The binder covered a mostly helical surface of a Streptomyces DUF6415 family natural product biosynthesis protein, where a leucine-rich patch lay among charged side chains and beside an acidic loop.

Target sequence: MSATQREVDAQLDVAAMRQDAAVLLDEGAPLIRYEDLQAAEHRYRVNLAWLLREVDVAIAGRPEDDVQAKVALAGMSEALRRLEEIEAVGLAGEVRRVRRLARSVLSLCDHHGTLTGLRMCTVCDKPITADQDSAPYDMFCTSSGGPTSDTHARCMPPAPGLTYGTVPRC

Starting minibinder, 71 residues: PPRPGESPGSRLLRLFAHRLARRVARRMRAEGIEPPEEALAALGTATASTSIVIFVEFQTAYLRARRRRRR

Predicted starting complex, target first:
Amino acid sequence: MSATQREVDAQLDVAAMRQDAAVLLDEGAPLIRYEDLQAAEHRYRVNLAWLLREVDVAIAGRPEDDVQAKVALAGMSEALRRLEEIEAVGLAGEVRRVRRLARSVLSLCDHHGTLTGLRMCTVCDKPITADQDSAPYDMFCTSSGGPTSDTHARCMPPAPGLTYGTVPRC
Amino acid sequence: PPRPGESPGSRLLRLFAHRLARRVARRMRAEGIEPPEEALAALGTATASTSIVIFVEFQTAYLRARRRRRR
Repeated sequence: MSATQREVDAQLDVAAMRQDAAVLLDEGAPLIRYEDLQAAEHRYRVNLAWLLREVDVAIAGRPEDDVQAKVALAGMSEALRRLEEIEAVGLAGEVRRVRRLARSVLSLCDHHGTLTGLRMCTVCDKPITADQDSAPYDMFCTSSGGPTSDTHARCMPPAPGLTYGTVPRC
Repeated sequence: PPRPGESPGSRLLRLFAHRLARRVARRMRAEGIEPPEEALAALGTATASTSIVIFVEFQTAYLRARRRRRR
């Protein structure tokens, strides 16, 4: 298996972890059973351990003063602090605790993508591989000067009003 | 202190994960739960990745034991 295929497989794993965490963080999600919350916590703990190792590897090749690496280290430290938290009293407190873990999953997925240089399409949430055309796309009203998003050329819309839910609209 | 081939970032993570694992082990003992001595000894030579795994396993075991006691 080529190194490029392993990179794609890792990005697919990261995409799955991101989607799993997003389910618990959805404001419209139904009330969760305690057993389902515990199962989600277990998955997030496994995923965070994997992500922490992957981001650590990605940082290892960077200079000490690299800004992206420093930001990632701060996120990893926060994830470790959250992993150390003990059970809260009551279901509502537990939901909040496990949601903090879910937010760290999303954060470390973002750091992994930034540090590995693999780009994710904002439209379809799939990797933009080296053999695919891509374009920066300014999906924000540009009065703020915000950064552009990476998108597959095939995913670019002919007009404004692109994907809802992953890129905010002005 | 740095170890051979260890990046500055990995060193910070190793030291932090090491500190957290020792703190969880102290909490386990305070509640009558014996932390695995072999894993504690391994922290002295562990990489950042190994230290993270040890910490996560300790915390998972600690939380599981606390849940059993609360019943």

Binder helix 1 ran from target E64 past L73, M76 and L80 to E84. Binder helix 3 covered target A49, L52, R53 and L83 and reached the loop at E85 to E87. All structures and binding outcomes here were computed, with no experiment behind them. Each variant was made from the best binder so far, called the parent sequence.

## Variant 1

Logged V to E at position 56 and Y to M at position 62. Predicted affinity for the target: much worse. In helix 3, V56 had rested against target A49, while Y62 only grazed target I86. The variant could not be placed reliably, possibly because a charge had entered a nonpolar contact, although neither mutation was tested alone.

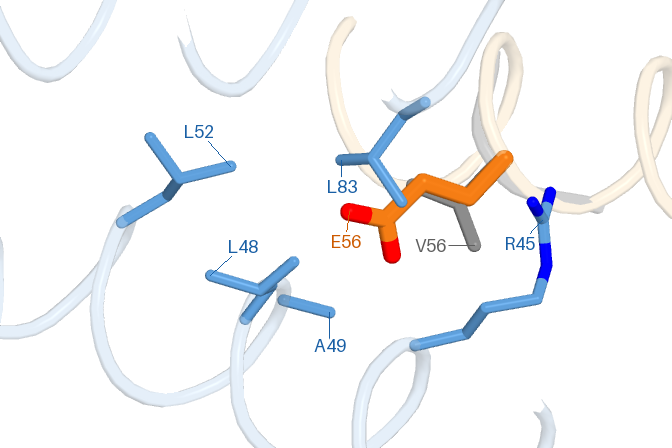
V to E at position 56, overlaid on the parent's pose, with the old side chain gray, the new one orange and target residues including A49 and L52 blue. Only one of the repeated predictions is pictured each time, with dashes for its possible hydrogen bonds; the description keeps to bonds found in a majority of the models.

## Variant 2

R to K at position 23 with I to F at position 52 seemed to diminish predicted affinity. K23 kept the salt bridge to target E84, and F52 reached beyond target L52 to D56, M76 and L80. Binder V56 gained target R45, but binder S7 lost target A60, and binder L13 traded target D56 for S77. The larger ring may have displaced its neighbors.

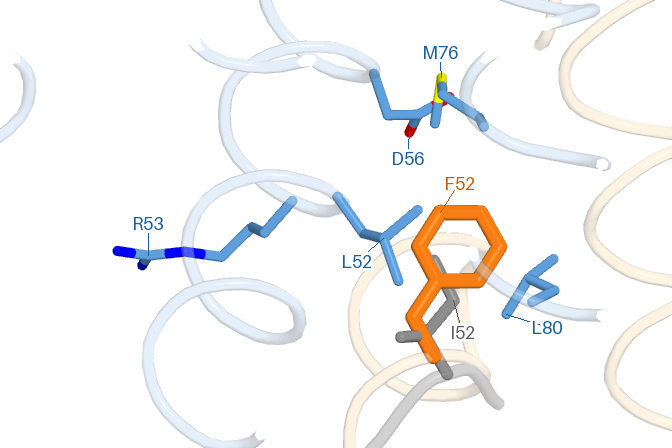
I to F at position 52, with target L52, D56, M76 and L80.

## Variant 3

On the matter of S to D at position 49 and R to M at position 70, modelled binding suffered badly. In helix 3, S49 had touched target R53, and R70 had paired with target E87. No dependable binding mode emerged. Losing that salt bridge or forcing a carboxylate into serine's place could each have contributed.

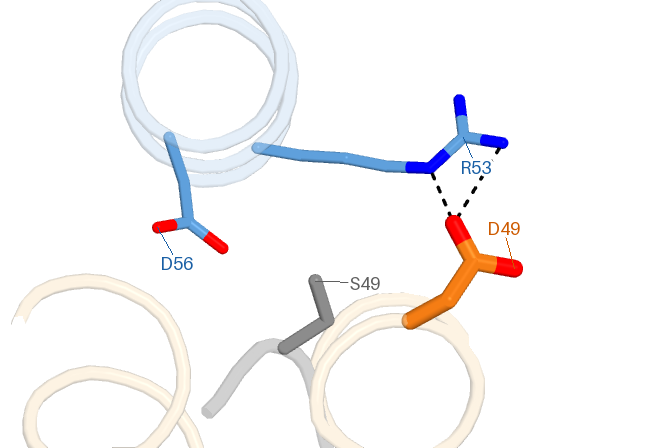
S to D at position 49, with target R53 and D56.

## Variant 4

Against the target, the form with R to E at position 23 and L to Y at position 63 was predicted to perform far worse than the parent sequence. R23 had formed a salt bridge with target E84, and L63 had leaned on target I86. The variant's placement was uncertain, leaving charge repulsion and crowding by tyrosine as possible causes.

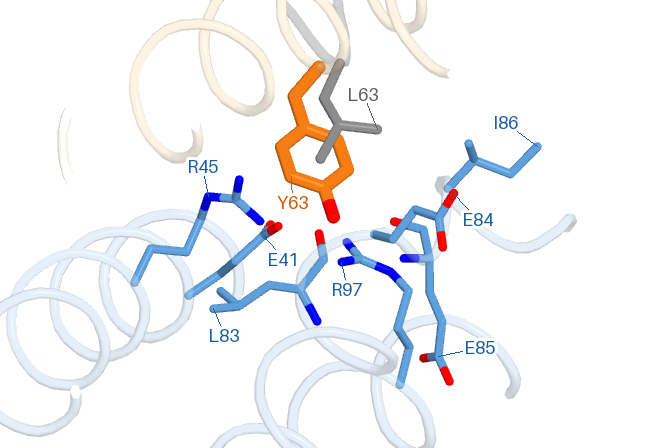
L to Y at position 63, overlaid on the parent's pose, with target E41, R45 and I86.

## Variant 5

The short version for L to Y at position 13 and R to K at position 27: much worse predicted binding. In helix 1, L13 had nestled against target D56, L73 and M76, and R27 had paired with target E84. No trustworthy complex resulted. Since lysine kept the charge, the bulkier, more polar tyrosine was the likelier cause, though unproven.

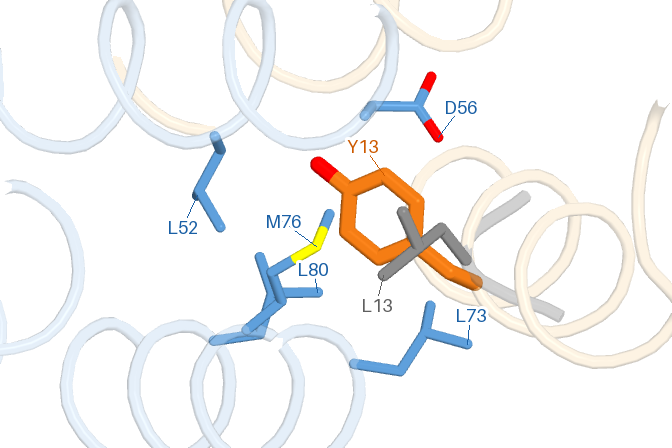
L to Y at position 13, with target D56, L73 and M76.

## Variant 6

Logged S to W at position 49. Computed affinity for the target: sharply worsened. The small serine had sat against target R53, and with tryptophan the binder found no convincing position. This suggested too little room for a large ring.

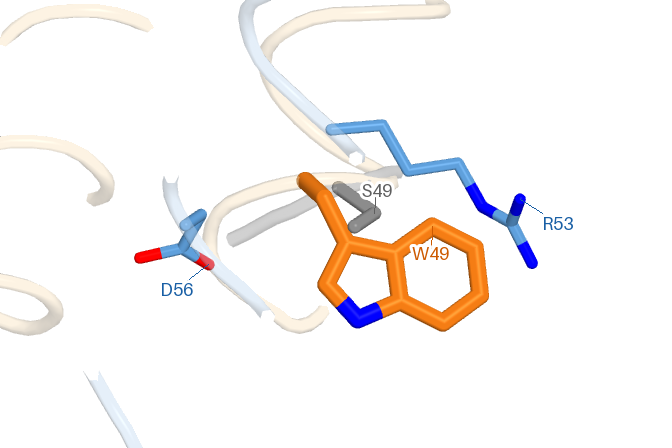
S to W at position 49, with target R53 and D56.

## Variant 7

T to E at position 60 with L to W at position 63 seemed to diminish predicted affinity greatly. T60 had only brushed target R45, while L63 had met target I86. The new contacts could not be assigned with confidence. Tryptophan may have been too large beside the target loop, or glutamate may have been unwelcome near target E41.

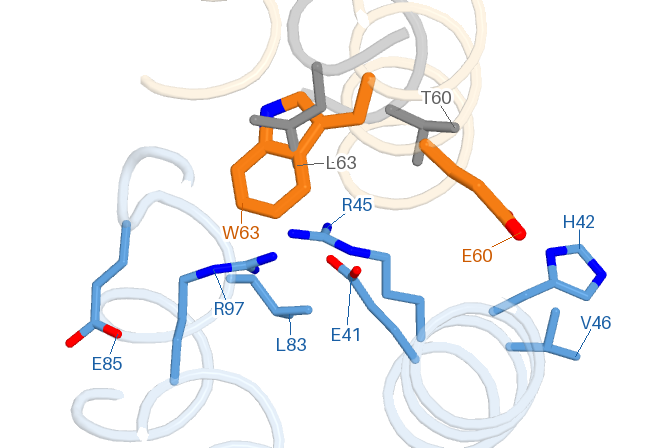
L to W at position 63 and T to E at position 60, with target E41, R45 and E85.

## Variant 8

As for F to M at position 16, modelled binding was essentially unaffected. From helix 1, F16 had covered target S77, L80 and R81, and methionine kept all but R81. The aromatic ring appeared dispensable, but the mutation was not carried forward.

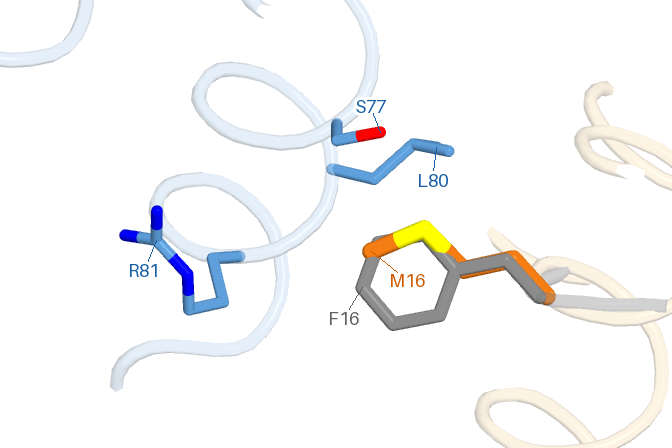
F to M at position 16, with target S77, L80 and R81.

## Variant 9

Against the target, the form with L to R at position 15 performed better than the parent sequence in the prediction. Neither side chain made a lasting target contact from this helix 1 site, though binder Q59 newly touched target R45. The contacts did not clearly explain the gain; a charged residue may simply have suited an exposed position. R15 joined the parent sequence.

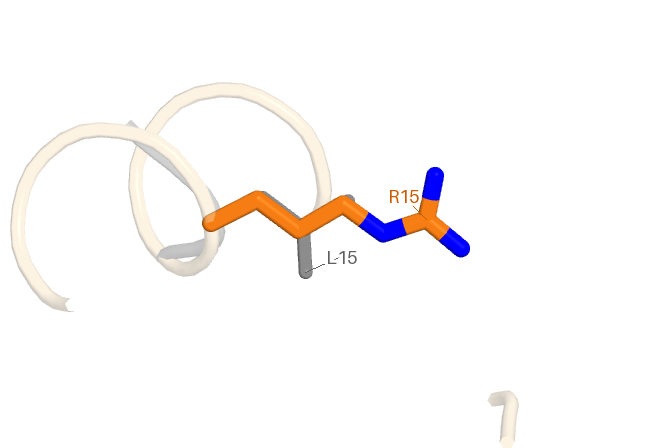
L to R at position 15, with no target residue near enough to be drawn.

## Variant 10

The short version for P to R at position 8 and Q to L at position 59: far worse expected binding. P8 had rested on target E64. In helix 3, Q59 had touched target R45 and E84 and hydrogen-bonded to the backbone of target E84 and E85. A leucine side chain cannot make such bonds, which may explain why no reliable complex was found.

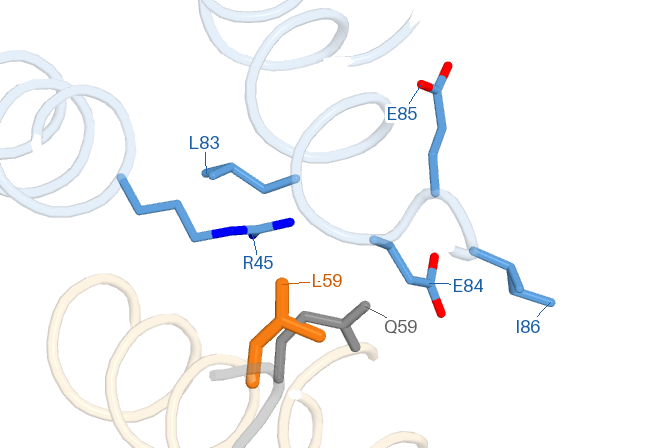
Q to L at position 59, with target R45, E84 and E85.

## Variant 11

Logged L to K at position 20. Predicted affinity for the target: worsened. Lysine kept leucine's contacts from helix 1 to target L80 and E84 and added a salt bridge to the latter. The contacts alone did not explain the decline; in this parent sequence, the ion pair may not have repaid the cost of partly burying a charge.

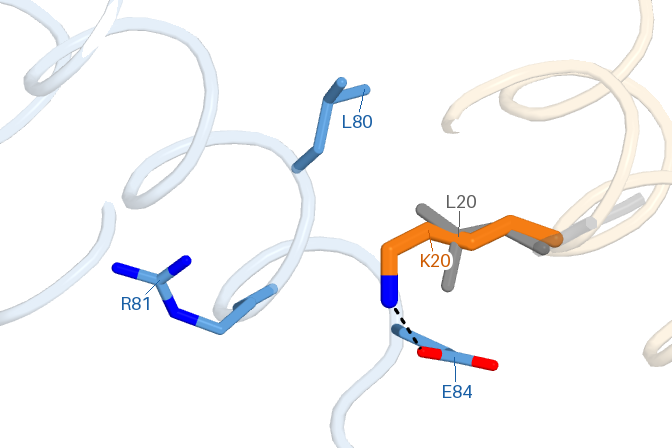
L to K at position 20, with target L80, R81 and E84.

## Variant 12

P to R at position 8 seemed to leave predicted affinity intact. Proline had lain against target E64, whereas arginine only skimmed it, and the mutation was not kept. Its neutrality in the same parent sequence pointed to the loss of binder Q59 as the main problem in variant 10.

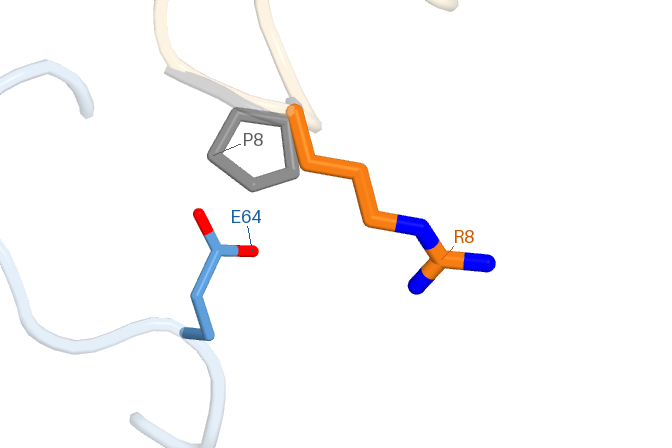
P to R at position 8, with target E64.

## Variant 13

On the matter of F to L at position 16 and L to K at position 20, modelled binding improved. L16 kept target L80 and gave up target S77. K20 again retained the old contacts and paired with target E84, while binder R67 gained a salt bridge to target E94.

K20 alone had been unfavorable, so a smaller neighbor one helical turn away may have helped it settle. L16 was never tested alone, however, and the credit stayed with the pair. Both joined the parent sequence.

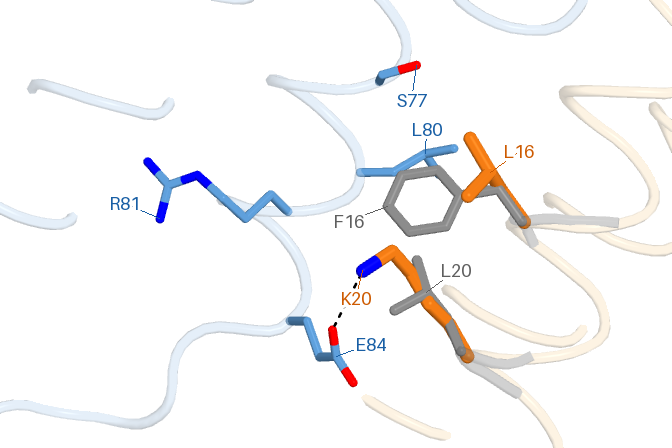
L to K at position 20 and F to L at position 16, with target S77, L80 and E84.

## Variant 14

Against the target, the form with P to R at position 8 was predicted to perform worse than the updated parent sequence. Arginine now formed a salt bridge with target E64, which proline had only rested on, but binder L13 lost target L73. An exposed ion pair may have been a poor trade for nonpolar packing in this background.

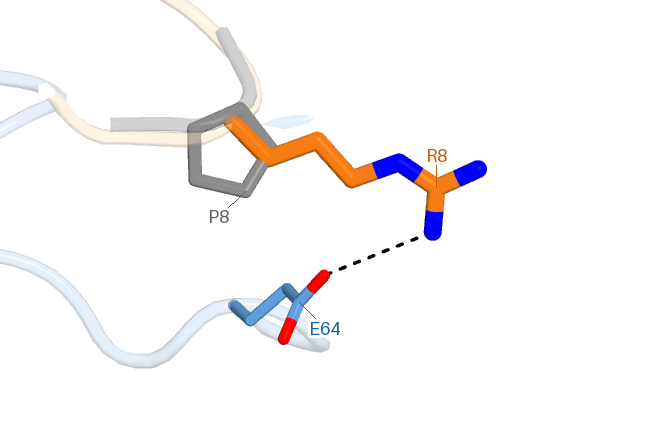
P to R at position 8, with target E64.

## Variant 15

The short version for G to A at position 9: worse predicted binding. Glycine had scarcely reached target L73, and alanine met target I59. Meanwhile binder L13 lost target L73, and binder R23 lost its packing against target E84. Even a methyl group may have nudged helix 1 out of place.

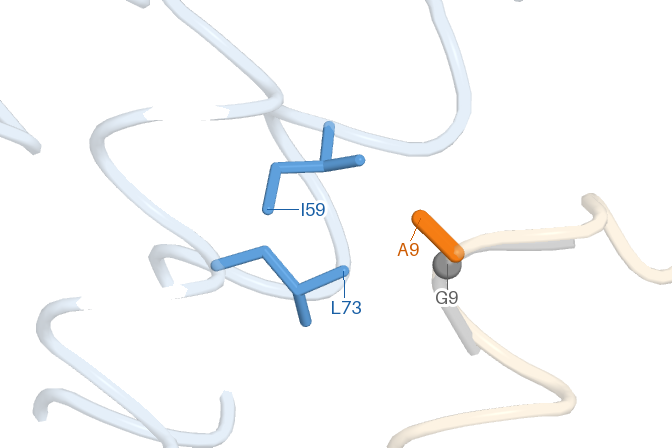
G to A at position 9, with target I59 and L73.

## Variant 16

Logged L to Y at position 12. Computed affinity for the target: about maintained. Leucine had made no consistent target contact from helix 1, while tyrosine reached target L73. Binder R67 lost its salt bridge to target E94, perhaps offsetting that addition. The parent sequence kept L12.

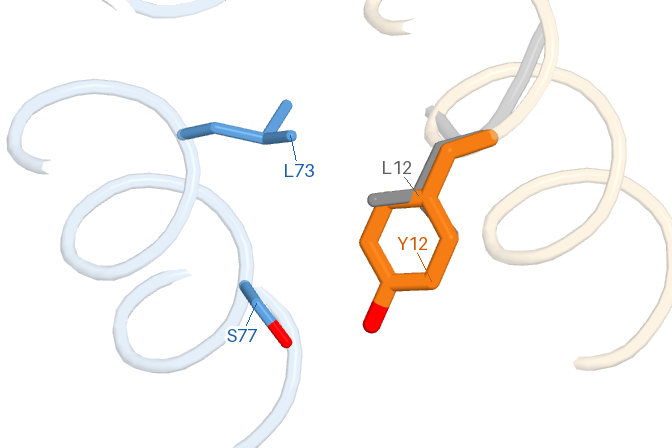
L to Y at position 12, with target L73 and S77.

## Variant 17

P to R at position 8 with G to A at position 9 seemed to diminish predicted affinity. R8 replaced proline's packing against target E64 with a salt bridge, and A9 touched target I59 and L73, but binder R66 no longer packed against target E87. Each mutation had been unfavorable alone in this parent sequence, and combining them brought no rescue.

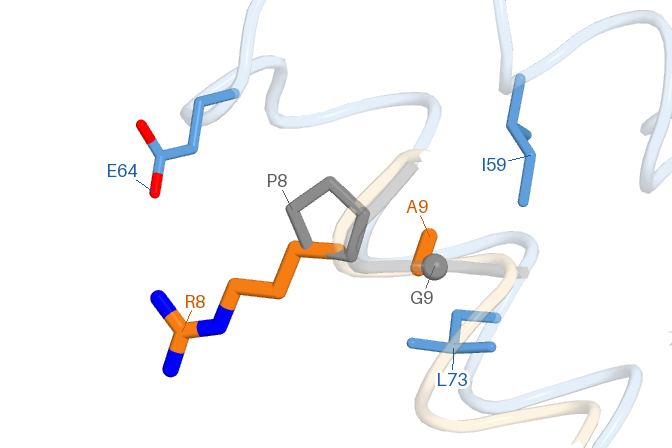
P to R at position 8 and G to A at position 9, with target I59, E64 and L73.

## The final design

Variant 13 was the best overall, carrying L to R at position 15, F to L at position 16 and L to K at position 20. Its predicted binding was far better than the starting design's, and its interface was modelled with confidence.

Final sequence: PPRPGESPGSRLLRRLAHRKARRVARRMRAEGIEPPEEALAALGTATASTSIVIFVEFQTAYLRARRRRRR

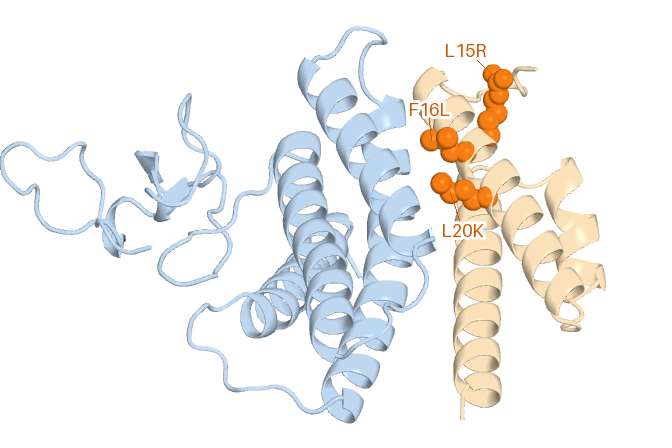
The whole final complex, with the target pale blue, the binder pale orange and the side chains that differ from the start as orange spheres.

The predictions favored moderately sized nonpolar side chains over the target's central patch. Binder L13 lay on target L73 and M76, binder L16 on target L80, and binder I52, V56 and L63 on target L52, A49 and I86, respectively. The unmutated binder F55 added a ring against target L80 and L83.

Around this core, the favored design met acidic residues with positive charge: binder K20, R23 and R27 at target E84, binder R66 and R70 at target E87, and binder R67 at target E41 and E94. K20 was favored only alongside L16. Binder position 59 appeared to need a side chain such as glutamine that could hydrogen-bond to the target backbone, and position 15, off the interface, did better as arginine than as leucine.

The predictions argued against enlarging binder G9 or placing tryptophan at position 49. Aromatics at positions 13, 52 and 63 and acids at 23, 49, 56 and 60 also looked risky, although each was tested only alongside another mutation. An extra contact or salt bridge did not by itself improve predicted binding, particularly when existing packing was lost in exchange.